The target is UPF0102 protein D9O50_07870, from bacteria.

Target sequence: MTECNDGGGAGSARRTSTARQVAGDGAEDRALAYLQQQGLRLCTRNFRCKAGEIDLIMNERVNAHDTLVFIEVRKRSSMRYGGAAGSVTPAKQARLIRAAHWYLARYRTMPPCRFDVIAFEREEMSWLKNAFAAA

Starting minibinder: MSARIKELLDRAKRRAREKGKTRMLEALEEAEKFGEEAIPYYLIVLASFRGEVDEELWELFNEMWRELQ

A model of the two together, with the target as the first chain:
Amino acid sequence: MTECNDGGGAGSARRTSTARQVAGDGAEDRALAYLQQQGLRLCTRNFRCKAGEIDLIMNERVNAHDTLVFIEVRKRSSMRYGGAAGSVTPAKQARLIRAAHWYLARYRTMPPCRFDVIAFEREEMSWLKNAFAAA
Amino acid sequence: MSARIKELLDRAKRRAREKGKTRMLEALEEAEKFGEEAIPYYLIVLASFRGEVDEELWELFNEMWRELQ
């Protein structure tokens, strides 16, 4: 058990999550853990700039090709069918893209990148890859 | 829009059309419609299609990226 990978950590992999009132937000932590299990590596968490914030910035490596993945973590707030998988509003998409532009300014050659959404509805998690591609 | 950026954008639209990349062409046309300031944001979205972009088109995207930085 705890071959604990977060070596710096006082934290343990095993914690009770009363995420609703605890400072440690469980949704973002769960999203990060899930995405790491899927093979993504964390680059930056809670990136902030004048244009906004990005919850997680991670790297996906597939067959020697790297892609930067900008991730928005959403907690569902509607009871309607499809609410948790509901799309990010156009205004929020624009803010995320502008924040990504601030992050990407460090690259002379733009890396491949995409925007994903992790949405939680109650206890169910959805991973919407390339969520802005249709826009 | 500068003459350089317009030339690059026109070449990118032509290449996307030749390769049948309809969604990319539409995005490039929309970027042109909203002007030079919008182009970097469209390029960021277009980067999500890297696997469908040939090297010529990708270089055109990066030439625009560098010009607009």

Every structure and effect described here is a computed prediction, not a measurement.

Against this target, W58F is predicted to be a strongly affinity-reducing mutation. Trp58, in the binder's fourth helix, rests against the target's Met110, Pro111 and Pro112, whereas phenylalanine only grazes Met110. Binder Ser48 also loses its backbone hydrogen bond with target Cys113. The smaller ring probably cannot cover this nonpolar loop, and the starting design remains the incumbent.

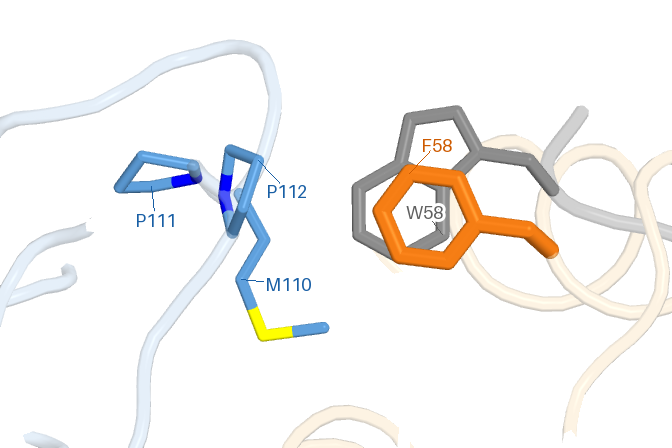
W58F beside target Met110, Pro111 and Pro112, with the old side chain in gray, the new one in orange and target residues in blue. These views use one predicted model apiece and draw its polar contacts as dashes; a bond that most other predictions lack is treated as absent in the text.

For R50M, the predicted call is little change in binding. Arg50, in the loop after the binder's third helix, lies against target Pro112, while methionine finds no lasting partner. Binder Leu43 also leaves target Met110. These contacts appear to matter little, and the incumbent stays.

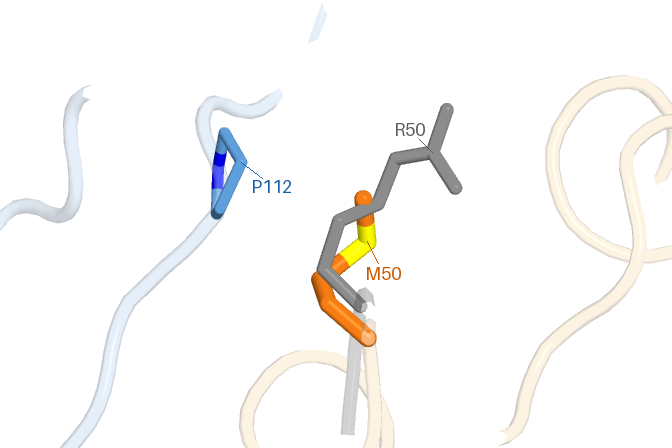
R50M near target Pro112.

Predicted binding after R50Q/W58F is greatly reduced. The binder shifts, its Gln50 and Phe58 only brush the target, and its Leu43 comes away from target Met110. W58F was harmful alone, so it could account for this loss as well.

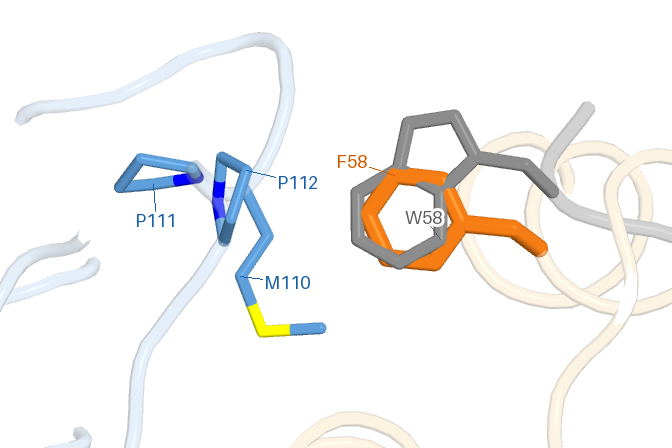
W58F with target Met110, Pro111 and Pro112.

When it comes to R23S, modelled binding gets far worse. Arg23, in the binder's second helix, has no stable contact with the target, and serine merely skims target Ala135. The contacts do not explain the drop.

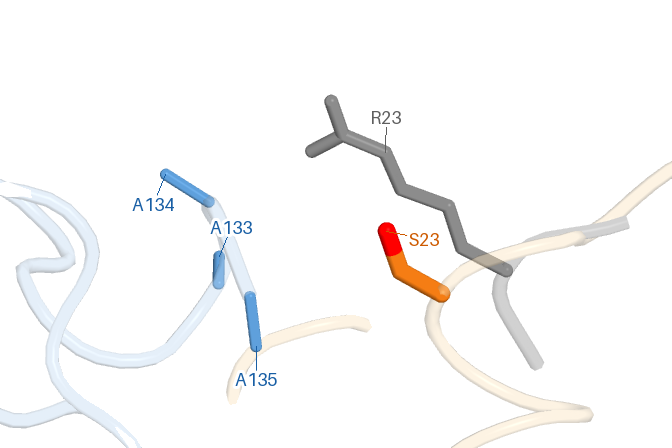
R23S near target Ala133, Ala134 and Ala135.

A47M is an affinity-enhancing mutation in the modelled complex. At this position in the binder's third helix, both alanine and methionine meet target Met110, but the longer, flexible side chain may fit that nonpolar neighbor more closely. Binder Arg66 gains a hydrogen bond to target Thr109. The gain comes even though binder Leu43 leaves Met110 and binder Ser48 loses its backbone bond with target Cys113 and its packing against Arg114. This mutant becomes the incumbent.

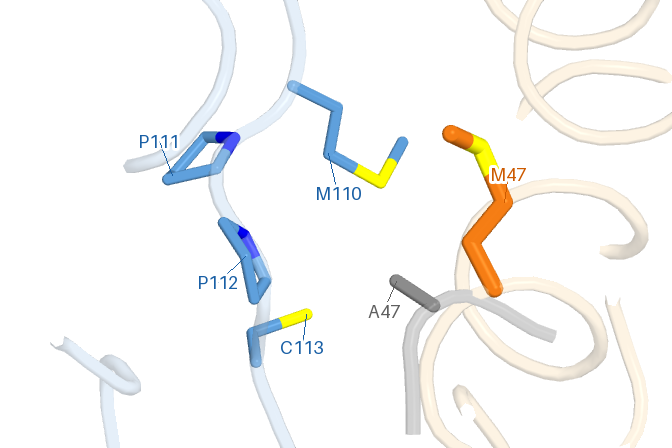
A47M beside target Met110, Pro111, Pro112 and Cys113.

The prediction for Y41H/Q69T is much weaker binding. Tyr41, in the binder's third helix, spans Ile97, Arg98 and His101 on a target helix, while histidine keeps only Ile97. At the binder's C-terminus, neither Gln69 nor Thr69 makes more than glancing contact. Reduced coverage of the helix is the likelier cause, though the mutations are not tested separately.

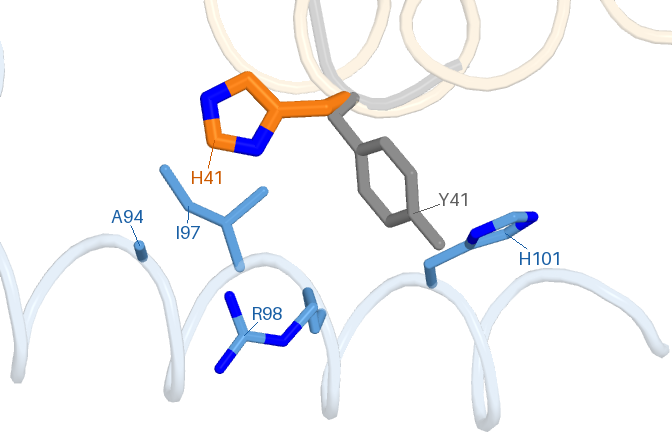
Y41H facing target Ala94, Ile97, Arg98 and His101.

After F49L/N62D, binding is expected to fall sharply. The binder's loop residue Phe49 nestles against target Asn130, Phe132 and Ala133, a patch that leucine fails to hold. In the fourth helix, Asp62 retains Asn62's contact with target Thr109 and a hydrogen bond to the Met110 backbone, but binder Arg66 loses its bond to Thr109. The missing ring, the added charge or both could be responsible.

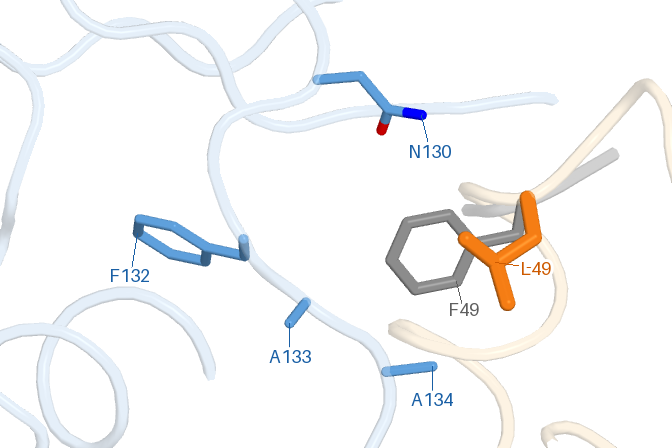
F49L near target Asn130, Phe132, Ala133 and Ala134.

With A38E/Y41L/Q69R, predicted binding gets better. In the binder's third helix, Glu38 forms a salt bridge with target Arg98 where alanine had no partner. Leu41 keeps tyrosine's contacts with target Ile97, Arg98 and His101, suggesting that a ring is unnecessary there. Binder Arg69, unlike glutamine, hydrogen-bonds to the backbone of target Ala105 and lies along Tyr107 and Arg108, despite the latter's like charge. Meanwhile, binder Trp58 slips off target Pro112, and binder Arg66 gives up its bond to target Thr109. No single mutation can take the credit, and all three pass into the new incumbent.

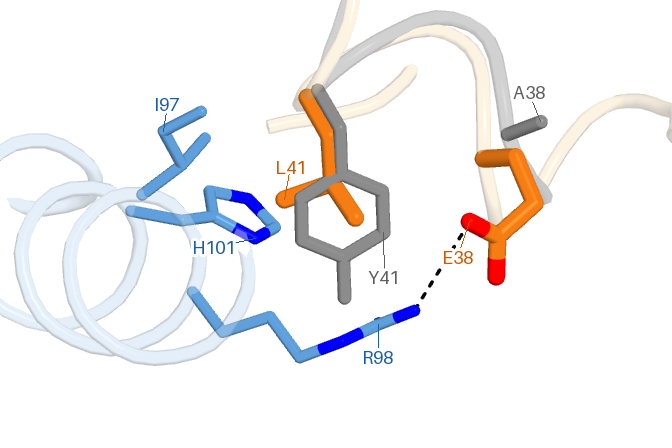
Y41L and A38E facing target Ile97, Arg98 and His101.

On this new background, R50Q/W58F is computed to be a strongly affinity-reducing change. The incumbent's Arg50 and Trp58 make only light contact with target Pro112 and Met110, respectively, yet the mutant cannot be placed reliably on the target. That leaves no new contacts to interpret.

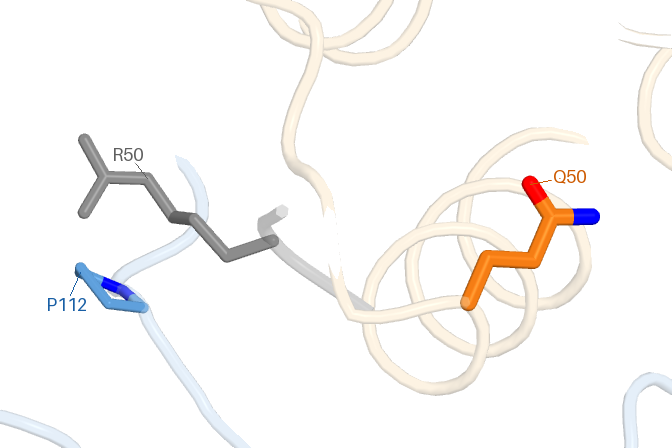
R50Q near target Pro112, with the mutant laid onto the incumbent's pose.

For L41N/S48H, the predicted call is a large loss of binding. Both mutations lie in the binder's third helix. Asn41 keeps target Ile97 and hydrogen-bonds to His101, but lacks leucine's packing against Arg98 and His101. His48 bonds to target Asn130 and reaches Ala133, where serine only skimmed the surface around Cys113. New hydrogen bonds may not repay the cost of burying polar groups and giving up nonpolar contact.

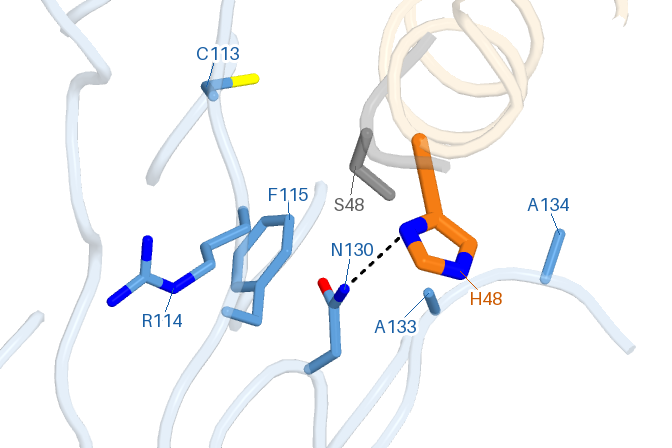
S48H among target Cys113, Arg114, Phe115, Asn130 and Ala133.

Modelled binding after R14A/I39L/W58F is reduced. Binder positions 14 and 39, in the first and third helices, do not engage the target before or after. Phe58 settles against target Thr109 and Pro112, and binder Arg23 and Ser48 gain hydrogen bonds to target Ala133 and Asn130, respectively. However, binder Trp65 parts from target Thr109, and binder Arg69 from target Tyr107. The added contacts apparently do not make up for what is lost.

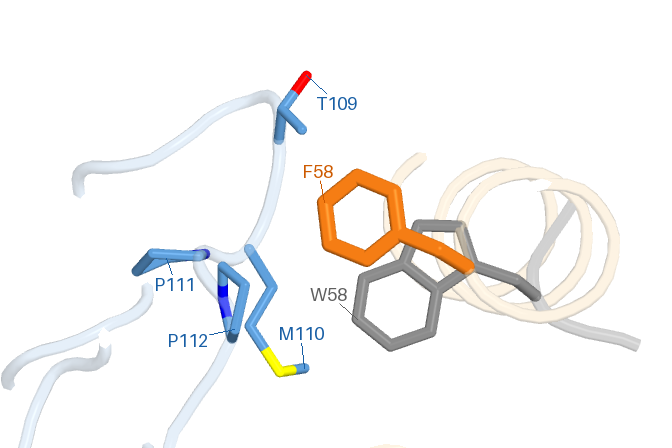
W58F beside target Thr109, Met110, Pro111 and Pro112.

As for E38V/V45I/R69Y, predicted binding gets much worse, and no dependable arrangement of the complex emerges. In the incumbent, Glu38 pairs with target Arg98, Val45 touches target Ile97, and Arg69 bonds to the backbone of target Ala105. Valine cannot form the salt bridge, but each mutation's share of the loss is unknown.

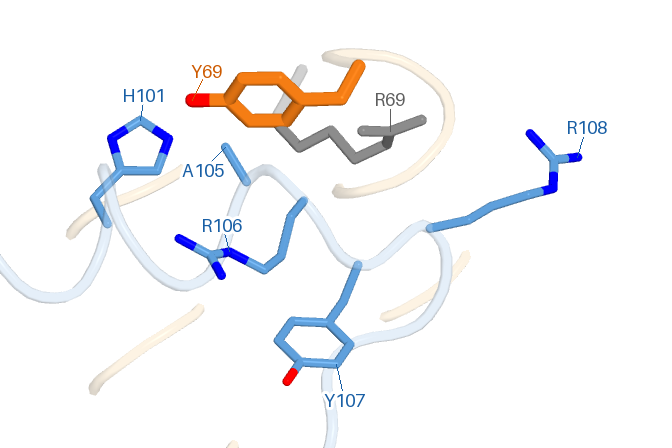
R69Y near target Ala105, Tyr107 and Arg108, with the mutant overlaid on the incumbent's pose.

L41E/R69Y is predicted to be a severely affinity-reducing change, again with no reliable placement of the binder. Glutamate puts a charge where binder Leu41 covered target Ile97 and its neighbors, while tyrosine may be unable to reproduce binder Arg69's hydrogen bond to the target backbone. Either could contribute.

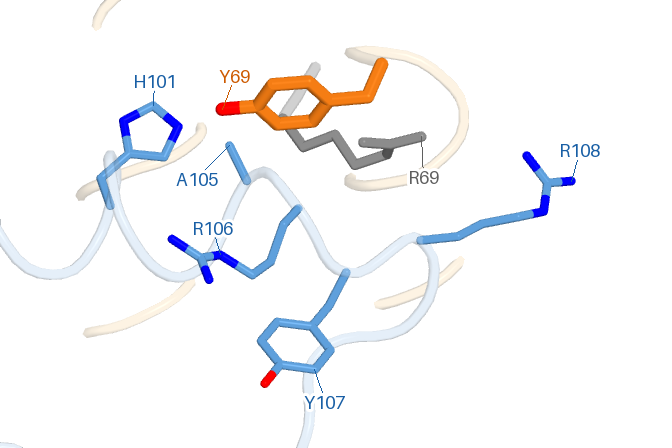
R69Y superimposed on the incumbent's pose, beside target His101, Ala105, Arg106, Tyr107 and Arg108.

The computed verdict on L8I is far weaker binding. Neither side chain touches the target from the binder's first helix, yet the salt bridge between binder Glu38 and target Arg98 disappears. Isoleucine branches close to the backbone and might disturb how the binder's helices fit together.

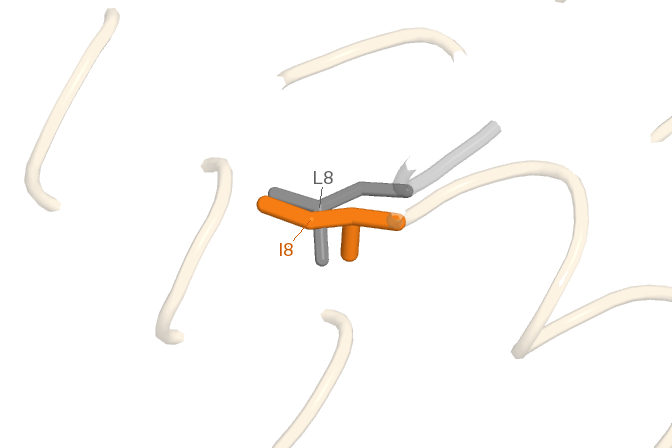
L8I in the binder, with no target residue close enough to draw.

Predicted binding after F34E/G51D is improved. Position 34 is in the binder's second helix and position 51 in the loop after the third, and neither holds a target contact before or after. The contacts therefore offer no explanation, although extra negative charge might suit a target surface bearing Arg98, Arg108 and Arg114. Both mutations join the incumbent.

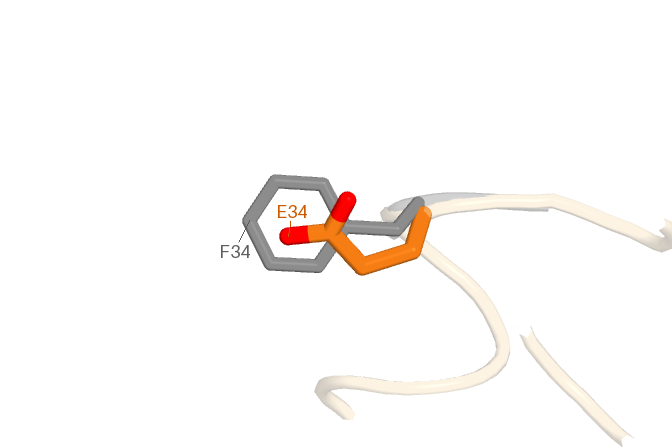
F34E in the binder, with no target residue near enough to show.

When it comes to S48D/R50K/R66H, modelled binding gets far worse. Binder Asp48 trades serine's contact with target Cys113 for Arg114 and Asn130, and Lys50 grazes target Asn130 instead of Pro112. Binder His66 stays against target Arg108 and adds a hydrogen bond to its backbone, while binder Ile44 loses target Met110. Easing the repulsion between arginines looks helpful, but the lost packing or a partly buried aspartate may cost more.

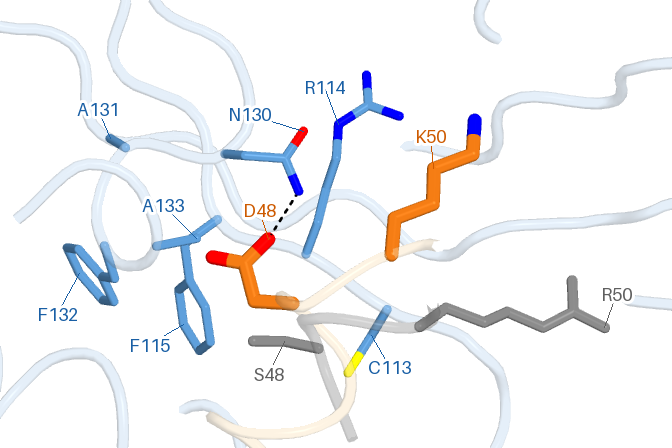
S48D and R50K near target Cys113, Arg114, Phe115 and Asn130.

E36Q/W58F is a strongly affinity-reducing change in the computed complex. Position 36, in the binder's third helix, has no lasting target partner in either form. Phe58 lightly touches target Thr109 and Met110, where tryptophan brushed Met110 and Pro112. Such faint contacts explain little, so tryptophan may also support the binder's own structure.

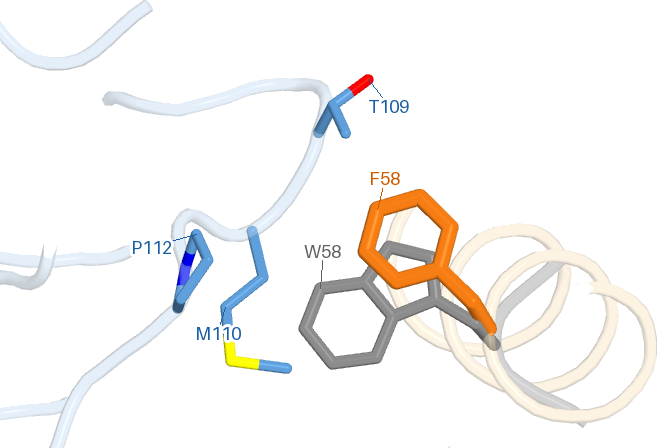
W58F with target Thr109, Met110 and Pro112.

The best design overall carries F34E/A38E/Y41L/A47M/G51D/Q69R and is predicted to bind far better than the starting design, with a confidently modelled interface.

Final sequence: MSARIKELLDRAKRRAREKGKTRMLEALEEAEKEGEEEIPLYLIVLMSFRDEVDEELWELFNEMWRELR

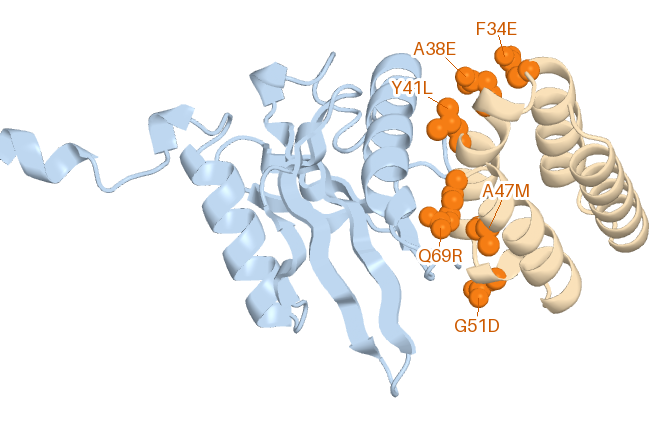
The whole final complex, with the target in pale blue, the binder in pale orange and side chains that differ from the start as orange spheres.

The predictions favor a binder whose third and fourth helices present a largely nonpolar face. Binder Pro40, Leu41 and Val45 cover the target helix around Ile97 and His101, and binder Ile44 reaches target His101, Leu104, Met110 and Phe115. Binder Met47 and Trp65 also converge on target Met110, and methionine over alanine at position 47 is the only gain traced to a single mutation.

Around this core, the favored design uses polar side chains. Its Glu38 pairs with target Arg98, its Arg66 lies against target Arg108, and its Asn62, Trp65 and Arg69 hydrogen-bond to the target backbone at Met110, Tyr107 and Ala105, respectively. It keeps a small Ser48 by target Cys113 and an aromatic Phe49 by target Ala133, with acidic residues at positions 34 and 51 outside the contact surface.

The predictions argue against W58F, which features only in losing mutants, and against L8I and R23S, although neither replaces a stable target contact. Polar residues at binder position 41, histidine or aspartate at 48, leucine at 49 and tyrosine at 69 also look best avoided, though each was tried only alongside other mutations.